# Reading a minibinder interface, mutation by mutation

The target is the UPF0102 protein GAU_1918 from Gemmatimonadota: MTRARQELGLLGERIAARWLIREGWQLVAHRFRHGHRDIDLIMQREQEVAFVEVKARRGEAFGSPVEAVHARKRRELVRSAKVWVDRHGTEGLEYRFDVLGILIDGQNVRVRHIEGAFQLS

The starting design is a 79-residue minibinder: MTVEEIKKLKDKPATKETVRKAIAIAKKILEDPESDAPEYREGDYALLLLHGIYREGLAADEVDEDIEKEYKDLLEFRI

Modelled complex:
């Protein structure tokens, strides 16, 4: 993994968090680490908790779909999310996994938000 | 501090001084509560410009461990 690729990922996560905050979410955790996989962002809005995967890239790809999260990665993310729920969850919270595509094109940012891309259980 | 100040740095050679200055300016912009307003995109623009300058610094071998840490700290949130 190159430094430039790692930096693009971190930049994308920062921009994604800012976008979600403008959409009414609060940042609960950034890169929550447990075991096999970090969860990029954990966001909360009222009773909803979203575990967010951020996919950042550069280019002018217009209309390109956000790539699906592979089954193995989904299982690892679910395991990490369950640890978070065990430690921090409360009655009444609803949990979901989202994917946020961040396309960076010069000074333009486009966001594609897939809500509820997969489930905790 | 403003996005225009970072834009001016983009036209200069990517030195340690230039990269550090860009980080400082972006940090001030991001600390402004108005940078997060829905119609106010200054923070996003600052991050994009800084990223470009940082990458030029990397290519020129002008990013040491201290500068890398300052840049990454700026991009991370505290919880």
């Amino acid at each position: 993994m190159t430094r430039a690729r790692q930096e693009l990922g971190l930049l994308g996560e920062r921009i994604a968090a800012r976008w979600l905050i403008r959409e009414g979410w609060q940042l609960v955790a950034h890169r929550f680490r447990h075991g096999h996989r970090d969860i990029d962002l954990i966001m909360q809005r009222e009773q909803e908790v979203a575990f967010v995967e951020v996919k950042a890239r550069r280019g002018e790809a217009f209309g390109s779909p956000v790539e699906a999260v592979h089954a193995r990665k989904r299982r690892e993310l679910v395991r990490s999310a369950k640890v978070w729920v065990d430690r921090h969850g409360t009655e009444g919270l609803e949990y979901r996994f989202d994917v946020l595509g961040i396309l960076i094109d010069g000074q333009n940012v486009r966001v594609r938000h897939i809500e509820g891309a997969f489930q905790l259980s | 501090m403003t996005v225009e100040e970072i834009k001016k740095l983009k036209d200069k050679p990517a030195t340690k001084e230039t990269v550090r200055k860009a980080i400082a300016i972006a940090k001030k912009i991001l600390e402004d509560p108005e940078s997060d307003a829905p119609e106010y995109r200054e923070g996003d623009y600052a991050l994009l410009l800084l990223h470009g300058i940082y990458r030029e610094g990397l290519a020129a071998d002008e990013v040491d461990e201290d500068i890398e840490k300052e840049y990454k700290d700026l991009l991370e949130f505290r919880i």

The site runs along a helical stretch of the target where charged residues (R3, E7, R14, R18, R22) flank the leucines L10 and L11. Strands add L27, H30, R58, I104 and V109, and a loop adds Q107. The binder meets this surface mainly with its fourth and fifth helices and its C-terminal tail.

Every structure and effect here comes from computation, not measurement. Each variant mutates the incumbent, the best binder so far, and is compared with it.

## 1. V63D

V63, in a binder loop, only grazes target R3. Does V63D weaken predicted binding?

No, it comes out about equivalent. The aspartate also just brushes R3, forming no salt bridge despite its complementary charge. The starting design stays.

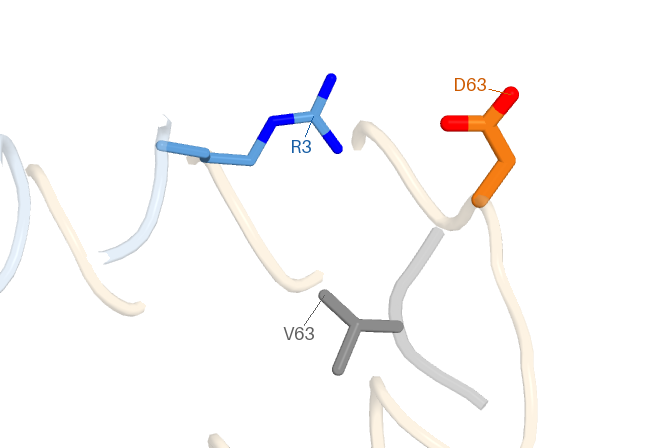
V63D near target R3, with the old side chain in gray, the new one in orange and target residues in blue. Only one of the repeated predictions is pictured each time, with dashes for its possible hydrogen bonds; the discussion ignores those that don't recur across predictions.

## 2. E68H

E68, on binder helix 5, forms a salt bridge with target R3 but sits near the like-charged E7. Is E68H likely to reinforce the interaction?

No, it is likely left as is. Histidine packs on R3 and hydrogen-bonds to E7, while binder E65 picks up a salt bridge to R3. The gains and losses may cancel, and E68 stays.

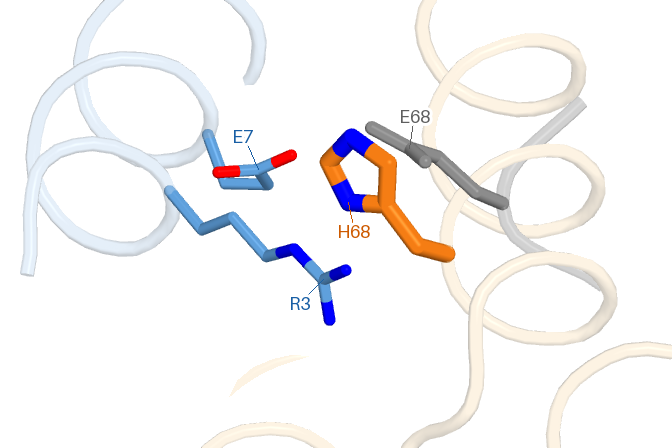
E68H with target R3 and E7.

## 3. F77Y

F77, in the binder's tail, rests against target R14, A17 and L27. Which way does predicted binding move with F77Y?

Upward. Tyrosine keeps those contacts and also reaches target H30. Its hydroxyl plausibly suits a patch that is partly greasy and partly polar. This becomes the incumbent.

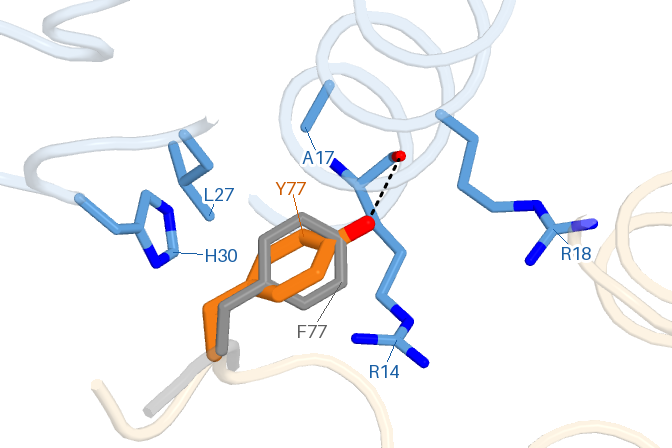
F77Y with target R14, A17, R18, L27 and H30.

## 4. R55M/E76R

R55, on binder helix 4, lies against target R58, positive beside positive. E76, in the tail, skims target L10, R14 and H30. Can I order R55M/E76R without expecting to lose binding?

Yes, predicted binding improves. M55 packs on target A4, and R76 on target H30 and R31, despite R31's like charge. Relieving the repulsion at R58 may help, but neither mutation can be credited alone. Both carry forward.

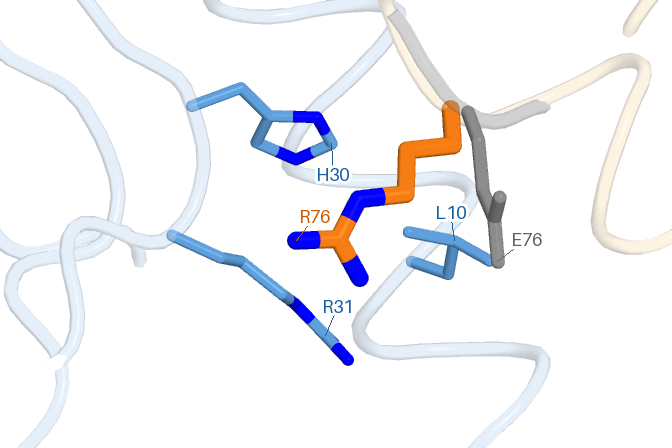
E76R with target L10, H30 and R31.

## 5. D44E/L47R

On binder helix 4, D44 forms salt bridges with target R18 and R22, and L47 packs on target R14. Does D44E/L47R make a weaker binder in the model?

Yes, far weaker, and the model cannot place it reliably. A longer acid might misalign the bridges, or the new arginine might repel R14. The incumbent stands.

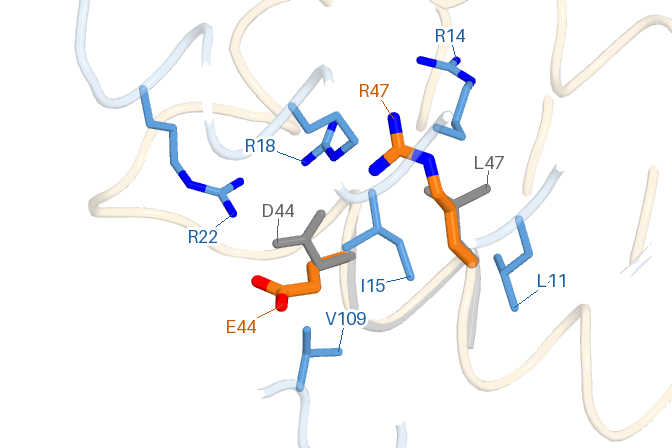
D44E/L47R with target L11, R14, I15, R18, R22 and V109.

## 6. I79V

The binder's terminal I79 lies on target L27, V28 and A29. Should we expect I79V to strengthen the interaction?

No, it likely undermines it. Valine touches the same residues, so the contacts don't explain the drop, though it has one less carbon to bury. I79 stays.

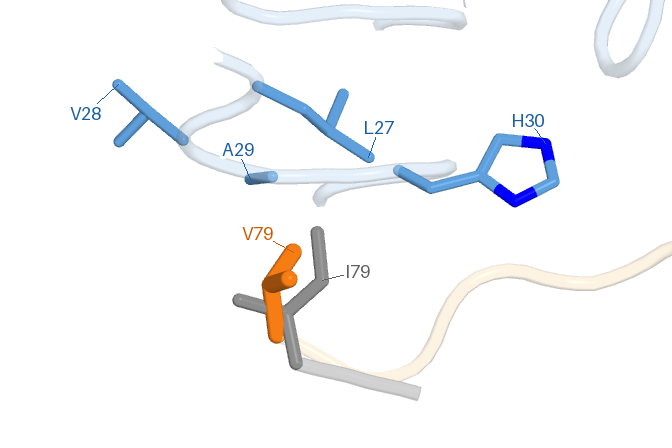
I79V with target L27, V28, A29 and H30.

## 7. R76K

Binder R76 leans on target H30 and R31. In which direction does R76K send computed binding?

Downward. Lysine keeps H30 but loses R31. Arginine's flat guanidinium group can stack even against another arginine, which may outweigh the repulsion here. R76 stays.

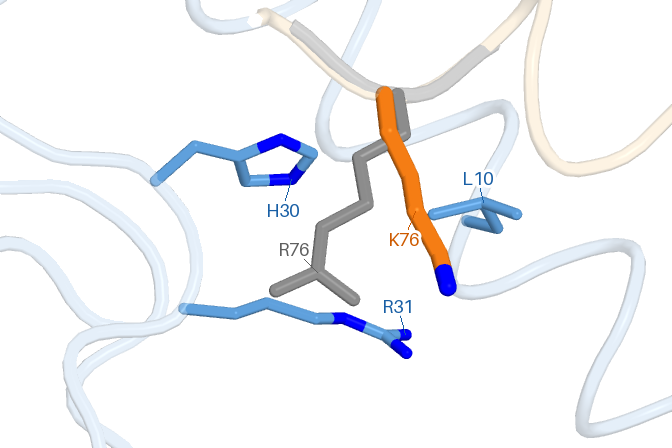
R76K with target L10, H30 and R31.

## 8. L75P

L75, at the end of binder helix 5, nestles against target L10 and L11. Could I order L75P and expect binding to hold?

No, predicted binding drops sharply, with no dependable docking left. Proline gives up leucine's hydrophobic reach and lacks a backbone NH, so it probably disturbs both the packing and the helix. It is discarded.

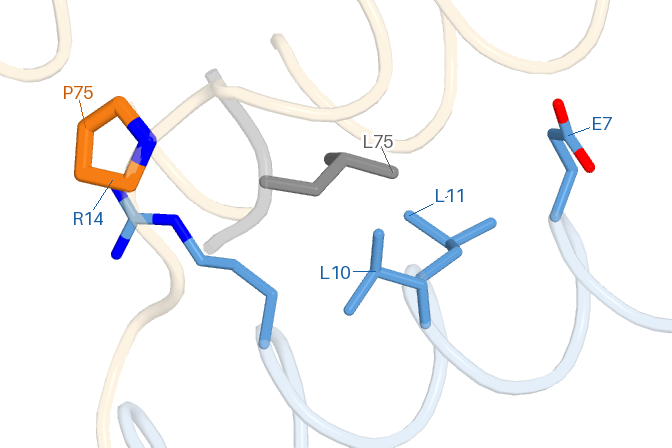
L75P with target E7, L10, L11 and R14.

## 9. P38S/Y77M

P38, on binder helix 3, hardly meets target R22. Y77 packs on target R14, A17, L27 and H30, hydrogen-bonding to R14 and, through backbone, to H30. Is P38S/Y77M predicted to weaken binding?

No, to strengthen it. S38 remains marginal, and M77 keeps the packing without the hydrogen bonds. Flexible methionine may fit the patch more easily, though the serine could also contribute. This is the new incumbent.

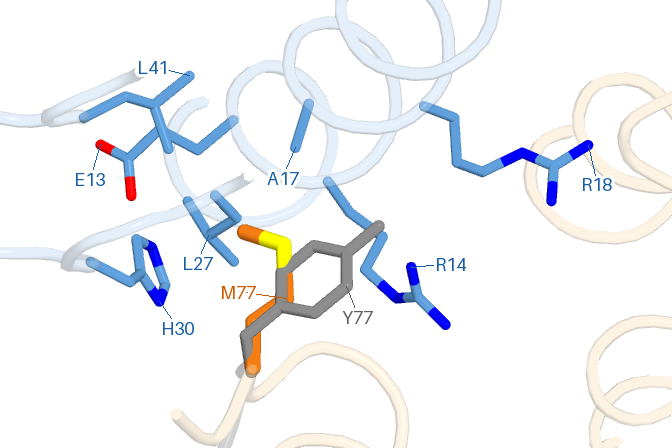
Y77M with target residues including R14, A17, L27 and H30.

## 10. M77Y

Binder M77 covers target R14, A17, L27 and H30. Is the interaction likely to be reinforced by M77Y?

No, it is likely badly undermined. The binder docks differently, with Y77 against target R18, I21 and R22. This sequence differs from variant 4 only by S38, so tyrosine's value seems to depend on context, in a way the contacts don't explain. M77 stays.

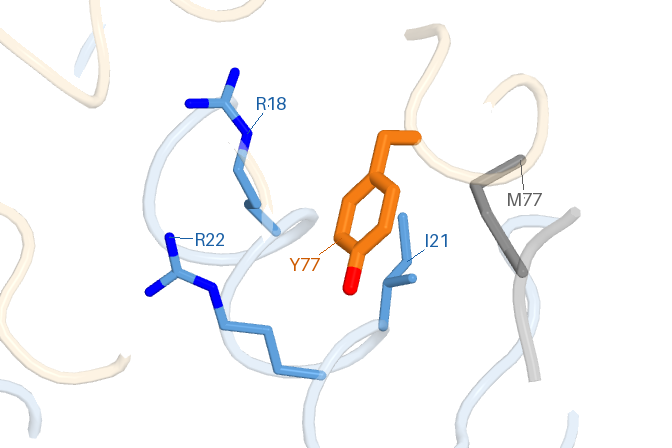
M77Y with target R18, I21 and R22.

## 11. Y54H/I79M

Y54, on binder helix 4, packs on target E7, and I79 on target L27, V28 and A29. Where does predicted binding go with Y54H/I79M?

Down. H54 adds a hydrogen bond to E7, but M79 keeps only L27, and binder L75 loses target R14. Either mutation could be responsible, and the pair is dropped.

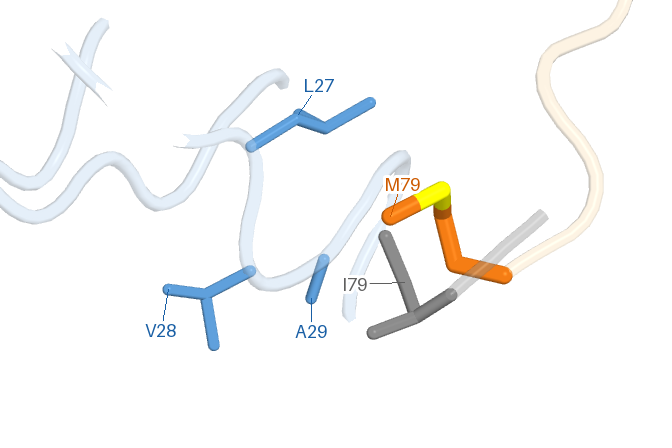
I79M with target L27, V28 and A29.

## 12. R41N/L75I

R41, on binder helix 4, presses against the like-charged target R22. L75 touches target L10, L11 and R14. Can I order R41N/L75I without a predicted loss?

Yes, binding should hold steady. N41 hydrogen-bonds to target R18, while I75 packs only on L10 and makes a backbone hydrogen bond to R14. Less repulsion may offset less packing. The incumbent remains.

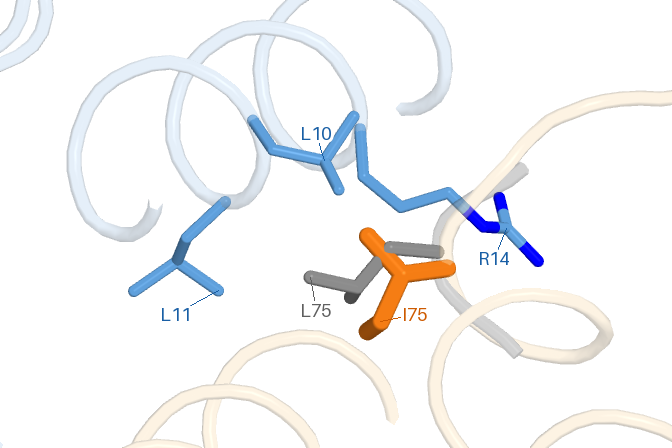
L75I with target L10, L11 and R14.

## 13. L58F/E68R

Binder L58, on helix 4, packs on target R3, with which E68 forms a salt bridge. Does L58F/E68R weaken the modelled binding?

Yes, greatly. F58 finds no stable contact, and R68 bridges to target E7 but sets a positive charge against R3. Since histidine was tolerated at 68, the charge reversal or the lost leucine packing seems likelier than the missing bridge alone. Neither is kept.

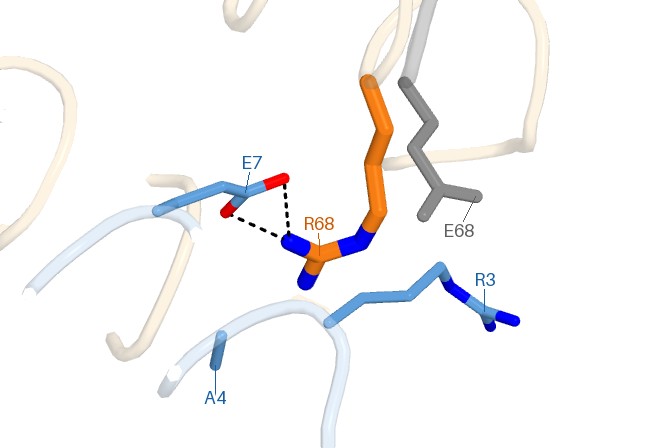
E68R with target R3, A4 and E7.

## 14. D44S/L75P

Binder D44 pairs with target R18 and R22, and L75 sits on target L10, L11 and R14. Is D44S/L75P likely to bolster the interaction?

No, it is likely much weakened, and no trustworthy arrangement emerges. Serine cannot form salt bridges, but L75P did comparable damage alone, so we learn little about position 44. The incumbent holds.

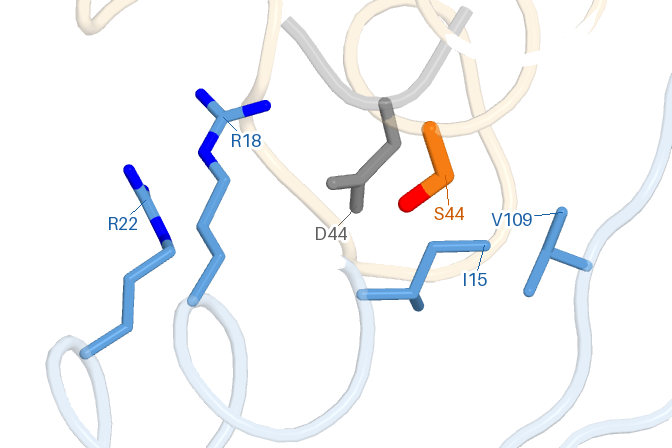
D44S with target I15, R18, R22 and V109.

## 15. Y45L/M77Y

Y45, on binder helix 4, packs on and hydrogen-bonds to target Q107. M77 contacts target R14, A17, L27 and H30. Which way does Y45L/M77Y move predicted binding?

Steeply downward. L45 has no lasting contact, and the binder again docks differently, with Y77 on target R18, I21 and R22. That echoes variant 10, so M77Y may be explanation enough. Both are dropped.

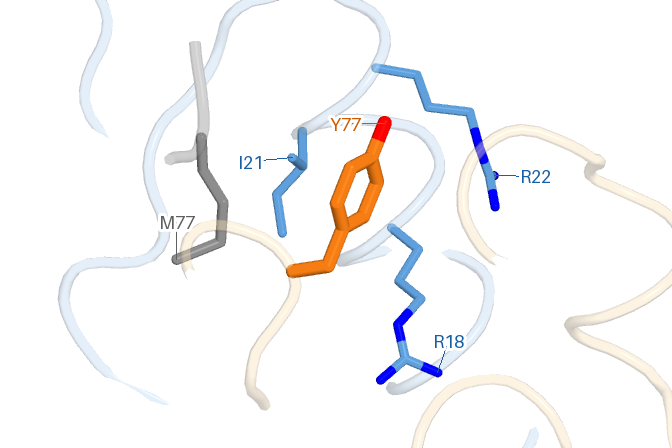
M77Y with target R18, I21 and R22.

## 16. M77A/I79M

In the binder's tail, M77 spans target R14, A17, L27 and H30, and I79 covers target L27, V28 and A29. Can I order M77A/I79M and expect to keep binding?

Yes, predicted binding improves. A77 packs on L27 and H30 and makes a backbone hydrogen bond to H30, while M79 only skims L27. Elsewhere, binder Y40 engages target R18 and R22, binder H51 hydrogen-bonds to target R58, and binder R41 leaves R22. A less bulky position 77 may let the helices settle better, though neither mutation is isolated. Both carry forward.

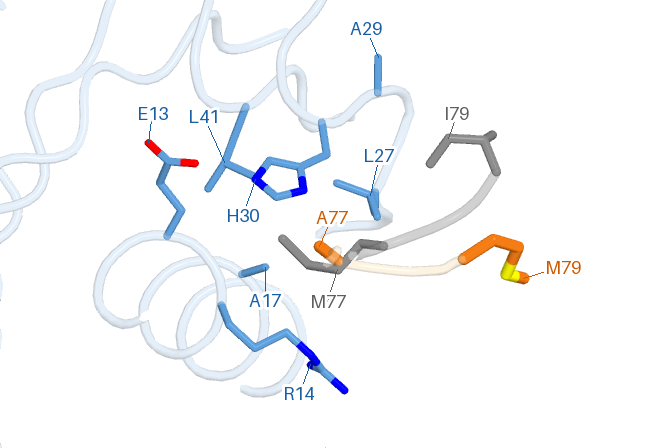
M77A/I79M with target residues including R14, A17, L27, A29 and H30.

## 17. Y45K/A77Y

Binder Y45 rests on target Q107, and A77 on target L27 and H30. Is Y45K/A77Y a weaker binder by prediction?

Yes, much weaker. The binder shifts, neither new residue holds a contact, and binder Y40 loses target R18 and R22. Tyrosine again fares poorly alongside S38, but the lysine may share the blame. The incumbent stays.

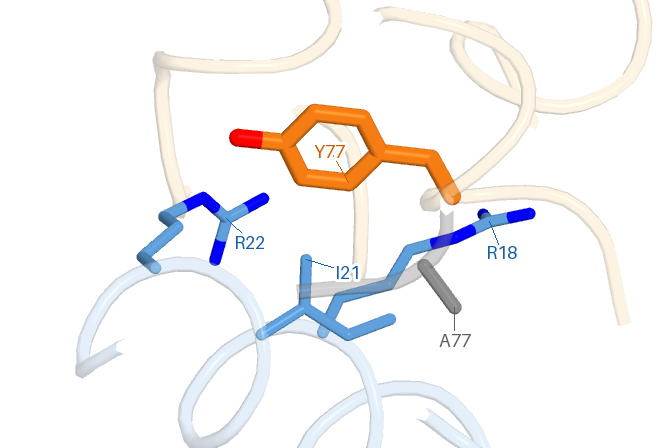
A77Y with target R18, I21 and R22.

## 18. Y54H

Binder Y54 now only brushes target R3 and E7. Is Y54H expected to reinforce the interaction?

No, it is expected to undermine it severely. Histidine hydrogen-bonds to E7, yet binder H51 loses its packing there, Y40 loses target R18 and R22, and binder R41 returns beside R22. Tyrosine may help position the helix despite making little direct contact. Y54 stays.

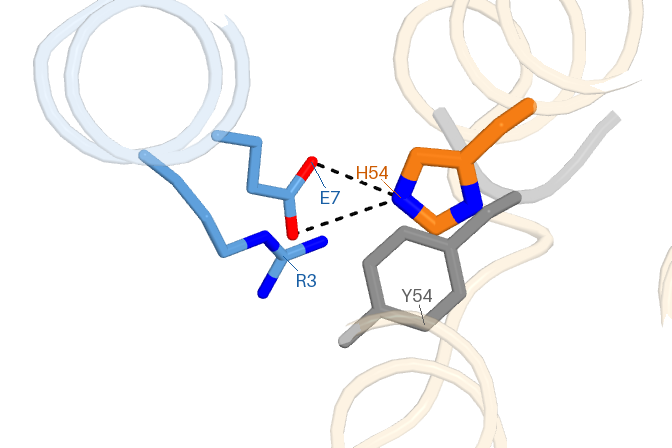
Y54H with target R3 and E7.

## 19. E42P/Y45K

On binder helix 4, E42 has no consistent target contact, and Y45 packs on target Q107. In which direction does E42P/Y45K take predicted binding?

Far downward. P42 still makes no steady contact, K45 merely grazes target Q107 and N108, and binder Y40 loses R18 and R22. Proline may distort the helix, or lysine may be a poor substitute for the ring. The pair is dropped.

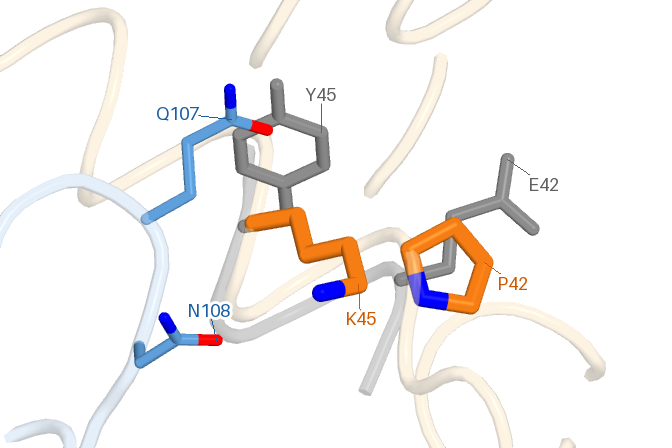
E42P/Y45K with target Q107 and N108.

## What this target wants

The best design is variant 16, which carries P38S/R55M/E76R/F77A/I79M and is predicted to bind far better than the start, with a confidently modelled interface.

Its sequence is: MTVEEIKKLKDKPATKETVRKAIAIAKKILEDPESDASEYREGDYALLLLHGIYMEGLAADEVDEDIEKEYKDLLRARM

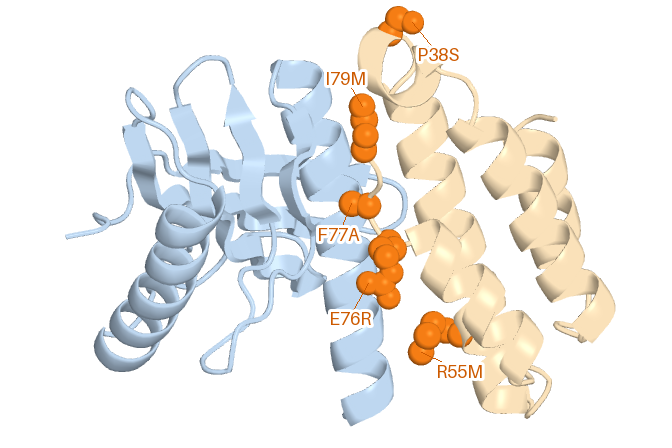
The final complex, with the target in pale blue, the binder in pale orange and side chains that differ from the start as orange spheres.

The predictions favor acids facing the target's arginines: binder D36 and D44 at R18, and E68 at R3, where histidine also serves. Hydrophobic side chains fill the space between. Binder L47 lies on target R14, L48 on I104, Q107 and V109, M55 on A4 and E7, L58 on R3, and L75 on L10, L11 and R14. Binder Y40 holds target R18 and R22, Y45 covers Q107, and H51 hydrogen-bonds to target R58. Several of these positions were never varied alone, so their importance is inferred from contacts.

In the binder's tail, the predictions favor arginine over lysine at 76, and alanine at 77, against target L27 and H30, paired with methionine at 79. They also favor keeping Y54, even though histidine offers a hydrogen bond.

They disfavor proline at 75, valine in place of I79, and tyrosine at 77 once S38 is present. Replacing Y45, or putting arginine at 47 or 68 near the target's own arginines, also looks risky, though those mutations appeared only in pairs.